A lone histidine sits amid the leucines, isoleucines and charged side chains of a long helix in our target, a CopG family transcriptional regulator from Nostocales. Facing it is a helical minibinder of 90 residues.

Target sequence: MTDNMKADGQMAFRVSQALKDDFVKQVESEGKKPSQVMIELMVEYLSRKNENQVNLIELKQVIERHELEISQLKQQQSELVKKSAA

Starting binder: ESMAELMKTVGQWLVDDFYEILNEEENEEIDEAYAEFEEEIDAAEARLKAEGLDSEPTMMLVMLPILLEFQSKQIEIAKRKLAEREAAHH

Modelled complex:
């Protein structure tokens, strides 16, 4: 009986014990499973090959900048409405 | 903070906030600009589907840089439109 909603593929590879231990320790300290993080890393790599490179630090900085700019635009629009009503 | 949470935040901005900031006529320029990014989004989606990599998390990860580039364009258009309103007021 095959599992009806499990991941069907399996990957295995050898790494140094020190790297494995460091990785597992860090991932579990974040409340995540090592397999989940490995899948996320595979997805990020494939995104780069599809010419949509992801640098999460840079993307977060862009998101934060856009949030500020949109908030400023909302305030400017509200002030222009108030001027028209006055 | 997860990528999924970041994508929901950006998606909310793309849909709701600019119709609050700009009127329908002003948003026509944003709609025209979106057409230029739509081809890029469709191509990325088609490529992911062809490779069997079209889960929602993967789609969001690949599309976020494209959506943020479009959002920069929305912001630039909105800044110009509000500056035009302000100049007309003076």
């Amino acid at each position: 009986m095959t599992d009806n909603m499990k991941a069907d593929g399996q990957m295995a590879f050898r790494v140094s014990q020190a790297l494995k231990d460091d990785f597992v320790k860090q991932v579990e300290s974040e409340g995540k499973k090592p397999s989940q993080v490995m899948i996320e890393l595979m997805v990020e790599y494939l995104s780069r090959k599809n010419e949509n490179q992801v640098n999460l630090i840079e993307l977060k900085q862009v998101i934060e900048r856009h949030e500020l700019e949109i908030s400023q635009l909302k305030q400017q629009q509200s002030e222009l409405v108030k001027k028209s009503a006055a | 903070e997860s990528m999924a949470e970041l994508m929901k935040t950006v998606g909310q901005w793309l849909v709701d906030d600019f119709y609050e900031i700009l009127n329908e006529e002003e948003n026509e320029e944003i709609d025209e600009a979106y057409a230029e990014f739509e081809e890029e989004i469709d191509a990325a989606e088609a490529r992911l589907k062809a490779e069997g990599l079209d889960s929602e998390p993967t789609m969001m990860l690949v599309m976020l840089p494209i959506l943020l580039e479009f959002q920069s364009k929305q912001i630039e258009i909105a800044k110009r439109k509000l500056a035009e309103r302000e100049a007309a007021h003076h």

All structures and binding effects here come from computation, not experiment. Each variant makes swaps in the binder and is compared with the baseline, the best design so far.

## Q71N, L82M, E86D

On binder helix 3, Q71 hydrogen-bonds to that histidine, H66, and touches target I70. L82 lies against target Q76, Q77 and L80, and E86 against L80. The variant is inferior by the score and has no reliable pose. Asparagine may be too short to reach H66, but the swaps cannot be separated.

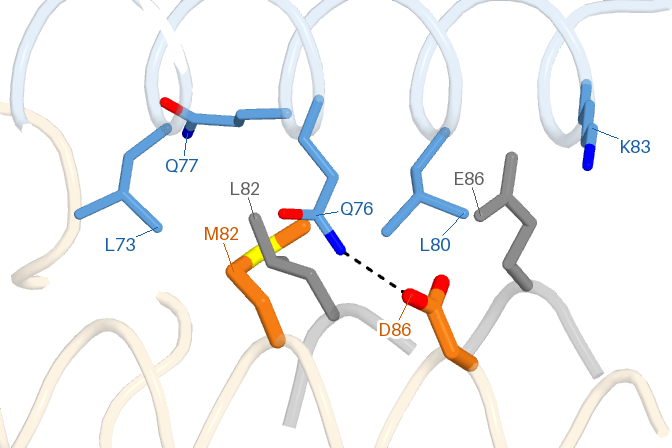
L82M and E86D near target Q76, Q77 and L80, with old side chains gray, new ones orange and target residues blue. The close-ups each come from a single predicted structure, whose polar contacts are dashed; the description keeps to bonds found in a majority of the models.

## E51R, S72T, E86Q

Binder E51 has no lasting contact, S72 grazes target H66, and E86 rests on target L80. Predicted affinity decreases. The binder cannot be placed with confidence, which these few contacts do not explain.

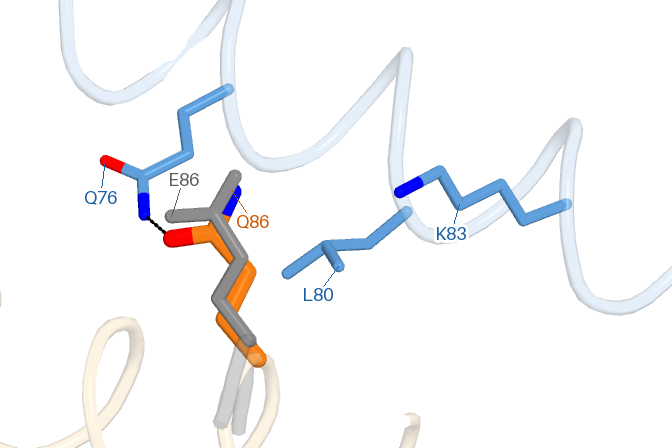
E86Q beside target Q76, L80 and K83.

## L68R

Binder L68 covers target L59, V62 and I63. This single swap is predicted to weaken binding, and no dependable pose emerges. A charged arginine probably fits poorly against so nonpolar a patch.

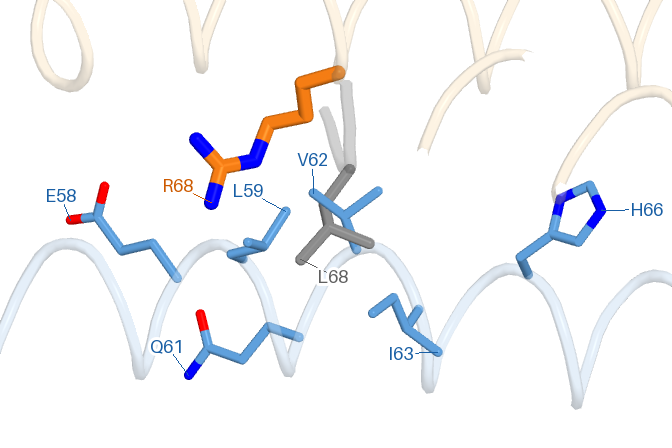
L68R among target L59, V62, I63 and H66.

## R47I, P65K, K79R

Binder R47 makes no steady contact, P65 touches target L59, and K79 forms a salt bridge with target E69. The variant is superior by the score and becomes the baseline. The pose shifts: K65 hydrogen-bonds to target N55, R79 keeps the bridge, and I47 stays off the interface. Removing a proline may also steady helix 3, though no swap is tested alone.

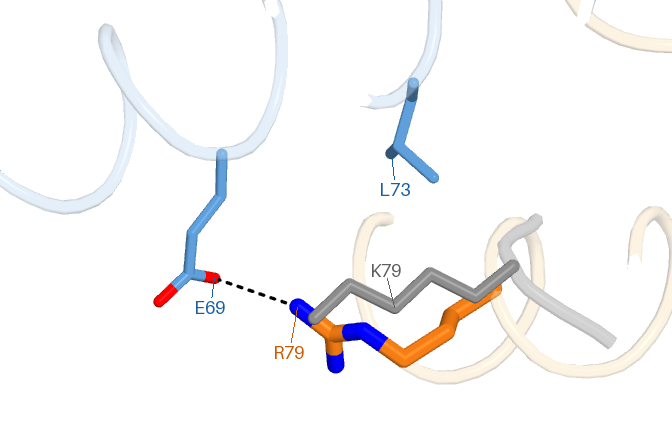
K79R near target E69 and L73, with the old binder overlaid on the new pose.

## D31E

D31, on binder helix 2, has no regular contact with the target. Predicted affinity increases, so the swap is kept. E31 makes no steady contact either, while binder L61 loses target N52 and L68 loses target L59. Contacts do not explain the gain; glutamate's greater preference for helices might.

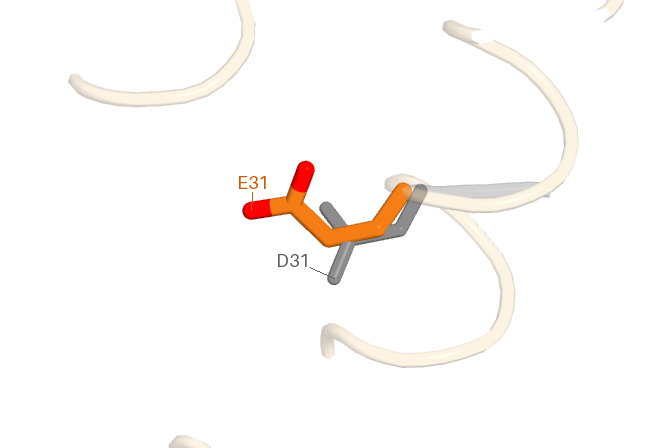
D31E, with no target residue close enough to draw.

## E1Q, I21L, R79K

Binder E1 pairs with target K20, I21 lies on target L73 and K74, and R79 pairs with target E69. Together the swaps are predicted to weaken binding. L21 adds target Q77 and K79 retains the bridge, but Q1 gives up K20. Binder E20 also loses its bridges to target K33 and K74, and Q71 leaves target I70, losses that may outweigh the gains.

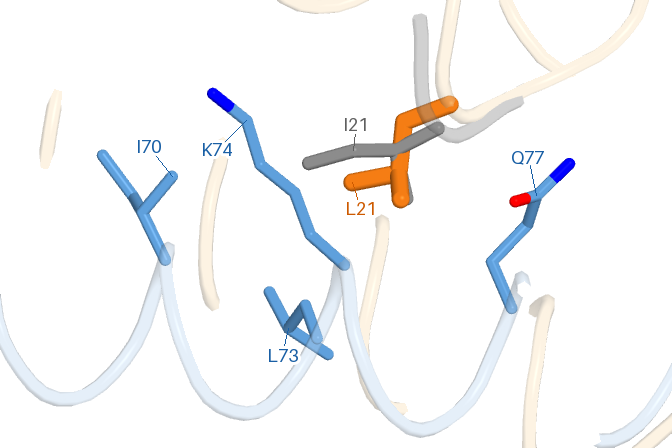
I21L beside target I70, L73, K74 and Q77.

## P57A

P57, early in binder helix 3, leans on target K49. Predicted affinity is essentially unchanged, and the baseline stays. Alanine only brushes target Y45, L46, K49 and E51, suggesting that the proline's contact contributes little here.

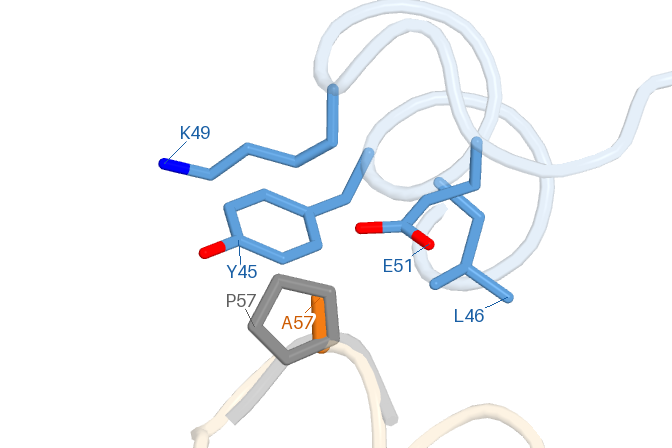
P57A near target Y45, L46, K49 and E51.

## W13F, L68I, S72Y

On binder helix 1, W13 nestles against target F23, V24, P34 and S35. L68 touches target V62 and I63, and S72 skims H66. Predicted affinity decreases sharply. F13 gains target K20 and M38 but loses F23, I68 trades I63 for L59, and Y72 still only skims H66. A smaller ring and a differently branched chain may fit these patches less well.

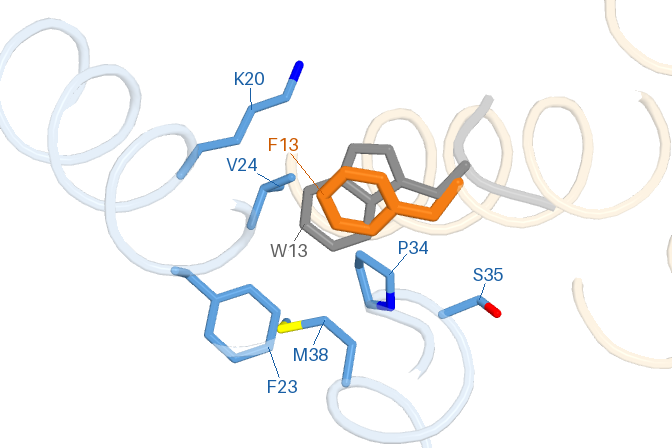
W13F among target K20, F23, V24, P34, S35 and M38.

## W13R, I21F, H89M

Binder W13 occupies the patch around target F23, I21 meets target L73 and K74, and H89 grazes target S84. The result is inferior by the score. F21 adds target Q77, and M89 reaches target L80, K83 and S84, but R13 holds nothing steadily. The pose moves, with binder L6 and V10 leaving target M38 and M7 leaving target M42. Tryptophan may anchor this stretch of helix 1.

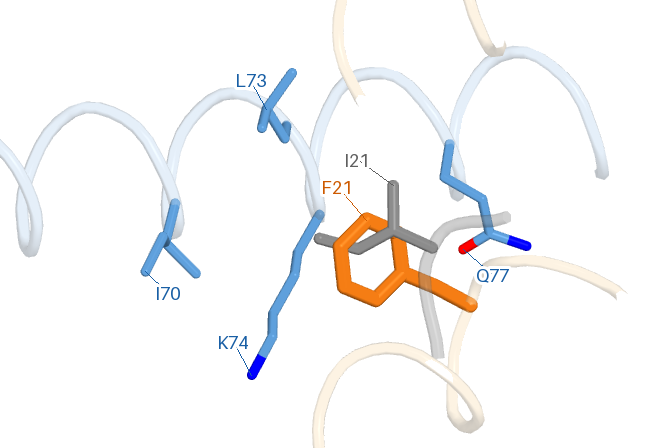
I21F beside target I70, L73, K74 and Q77.

## L82K

Binder L82 sits among target L73, Q76, Q77 and L80. Lysine here is predicted to weaken binding. It keeps L73 and hydrogen-bonds to Q77, but abandons Q76 and L80, while binder F18 and Q71 lose target I70. The hydrogen bond apparently cannot replace leucine's packing.

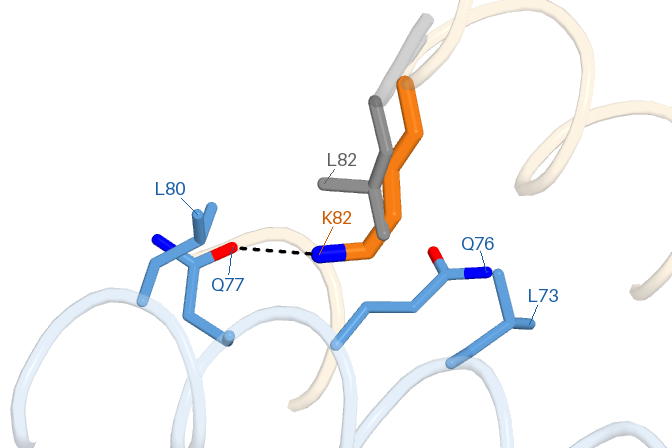
L82K among target L73, Q76, Q77 and L80.

## E1Q, T9E, P57A

Binder E1 forms a salt bridge with target K20, which T9 only grazes, and P57 touches target K49. The combination is predicted to strengthen binding and is carried forward. E9 takes over the K20 bridge, while Q1 and A57 make only glancing contacts. A bridge from within the helix may be steadier than one from the loose terminus.

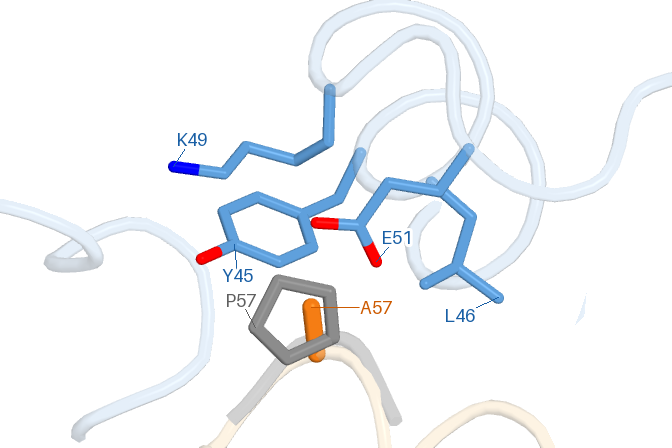
P57A alongside target Y45, L46, K49 and E51.

## I21Q, L68K, R79L

Binder I21 contacts target L73 and K74, L68 covers target L59, V62 and I63, and R79 pairs with target E69. The variant is far inferior by the score, with no trustworthy pose. Each swap plausibly mismatches its surroundings: two nonpolar side chains turn polar, and E69 loses a positive partner.

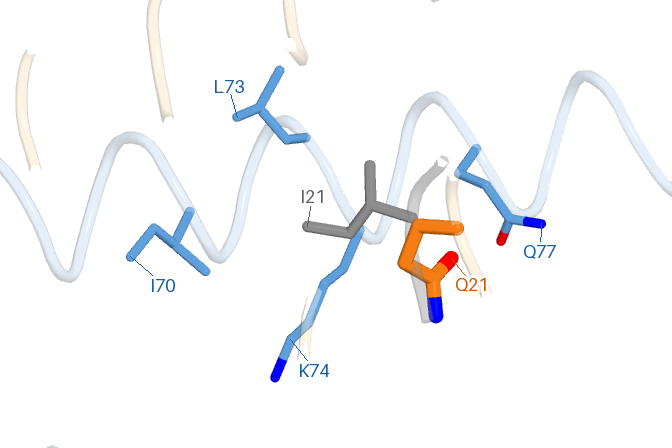
I21Q near target I70, L73, K74 and Q77, with the variant overlaid on the earlier pose.

## E9S, A57P, L61N

Binder E9 pairs with target K20, A57 brushes target Y45, L46 and E51, and L61 touches target L46 and N52. Predicted affinity increases, making this the baseline. N61 keeps L46 and hydrogen-bonds to target N55, and the restored P57 rests on target Y45 and K49. S9 has no steady partner, so the K20 bridge seems dispensable, perhaps offset by the new contacts.

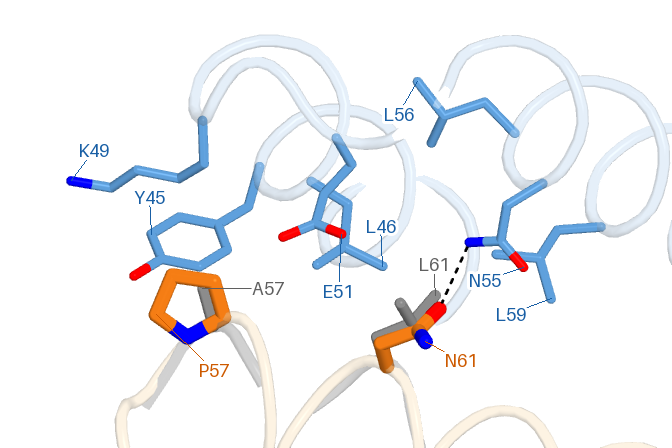
L61N and A57P near target Y45, L46, K49 and N55.

## P57S, L64V, L68F

Binder P57 lies on target Y45 and K49, L64 on target M42, and L68 on target V62 and I63. These swaps are predicted to weaken binding greatly. S57 makes a backbone hydrogen bond to target N55, V64 moves to target E58, and F68 meets target V62 and R65. Binder E56 and N61 lose their hydrogen bonds to target Y45 and N55. Helix 3 appears to slip from its nonpolar seat.

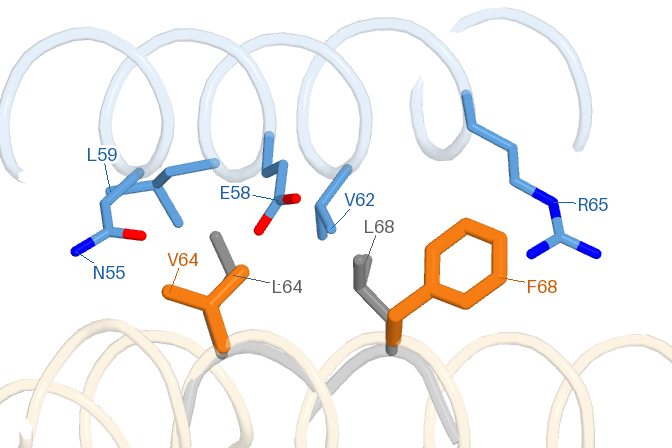
L68F and L64V near target E58, V62 and R65, with the old binder overlaid on the new pose.

## M60S, Q71E, R79N

Binder M60 spans target M42, Y45 and L46, Q71 hydrogen-bonds to target H66, and R79 pairs with target E69. Predicted affinity decreases steeply, and the placement becomes uncertain. Lost bulk at 60, an added charge at 71 and a lost charge at 79 could each contribute.

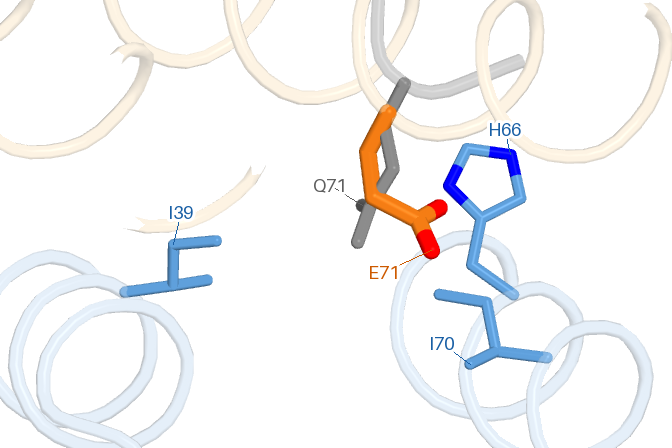
Q71E near target I39, H66 and I70, with the variant overlaid on the earlier pose.

## V10L, M60L, Q71Y

Binder V10 touches target M38, M60 lies across target M42, Y45 and L46, and Q71 meets target H66 and I70. By the score this variant is much inferior, and it yields no convincing pose. The first two swaps stay nonpolar, so shape may matter, or tyrosine may crowd H66.

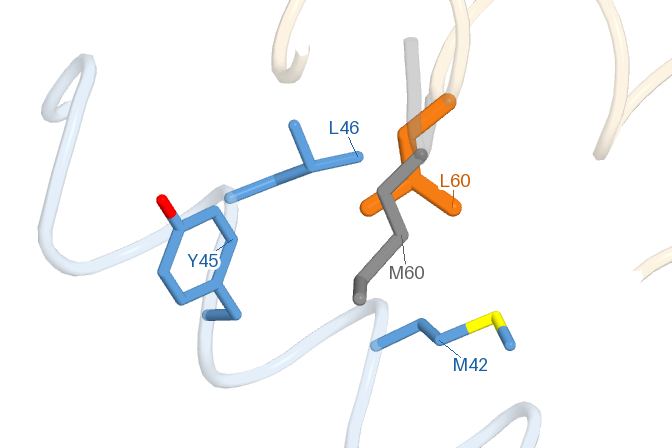
M60L beside target M42, Y45 and L46.

## K65Q, Q71Y, L82H

Binder K65 hydrogen-bonds to target N55 and touches L59, Q71 engages target H66, and L82 covers the patch from target L73 to L80. Predicted affinity decreases markedly, again without a reliable pose. Every replacement of Q71 has lost ground, which suggests that glutamine fits closely, although it is never changed alone.

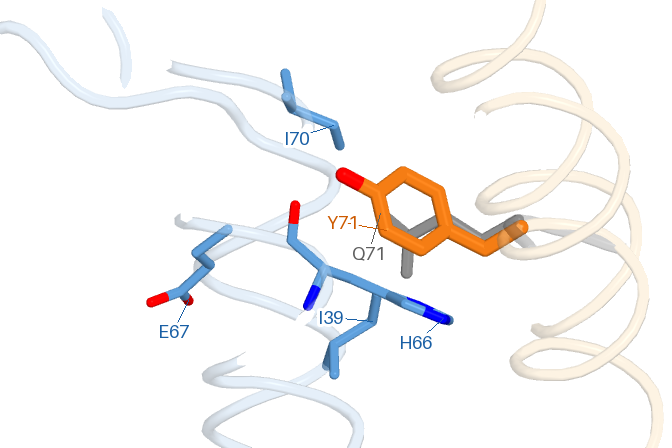
Q71Y near target I39, H66, E67 and I70, with the variant overlaid on the earlier pose.

## R79E, L82K, E86K

Binder R79 pairs with target E69, while L82 and E86 both touch target L80. The swaps are predicted to weaken binding severely, leaving the pose unresolved. E79 probably repels E69, adding to the cost already seen for L82K.

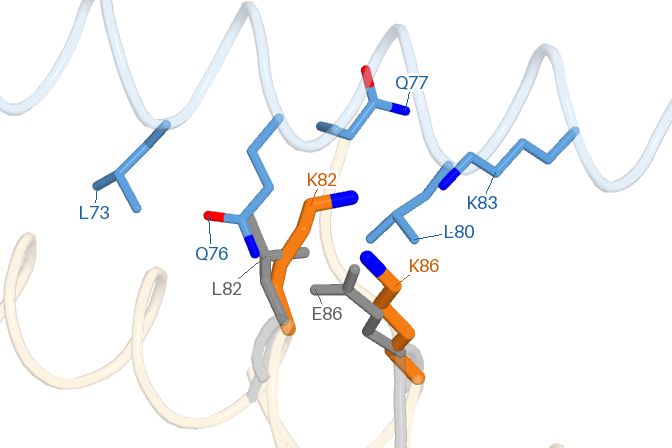
L82K and E86K near target Q77, L80 and K83, with the variant overlaid on the earlier pose.

## What the target asks of a binder

The best design comes from the E9S, A57P, L61N variant. It differs from the start by E1Q, T9S, D31E, R47I, L61N, P65K and K79R, is far superior by the score, and has a confidently modelled interface.

Final binder: QSMAELMKSVGQWLVDDFYEILNEEENEEIEEAYAEFEEEIDAAEAILKAEGLDSEPTMMNVMLKILLEFQSKQIEIARRKLAEREAAHH

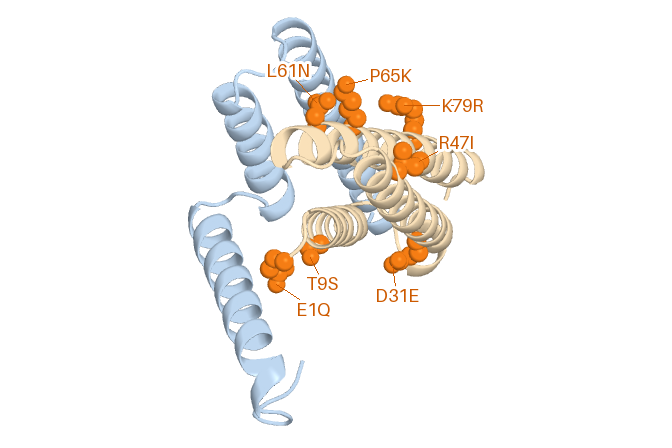
The final complex, target pale blue and binder pale orange, with side chains that differ from the start as orange spheres.

The predictions favor nonpolar packing from binder helices 1 and 3. Single swaps give the clearest evidence, supporting leucine over a positive side chain at 68, against target V62 and I63, and at 82, against target L73 and L80. Combined swaps suggest keeping W13 by target F23 and P34, I21 on target L73, and M60 and L64 on target M42.

Among polar contacts, they favor glutamine at binder position 71 for target H66, a positive side chain at 79 for target E69, and hydrogen-bonding partners at 61 and 65 for target N55. Binder position 57 accepts proline or alanine, and a salt bridge to target K20 appears optional. The predictions argue against placing charge on the nonpolar patches, facing E69 with an acid, or reshaping binder W13, L68 and Q71, even with chemically similar residues.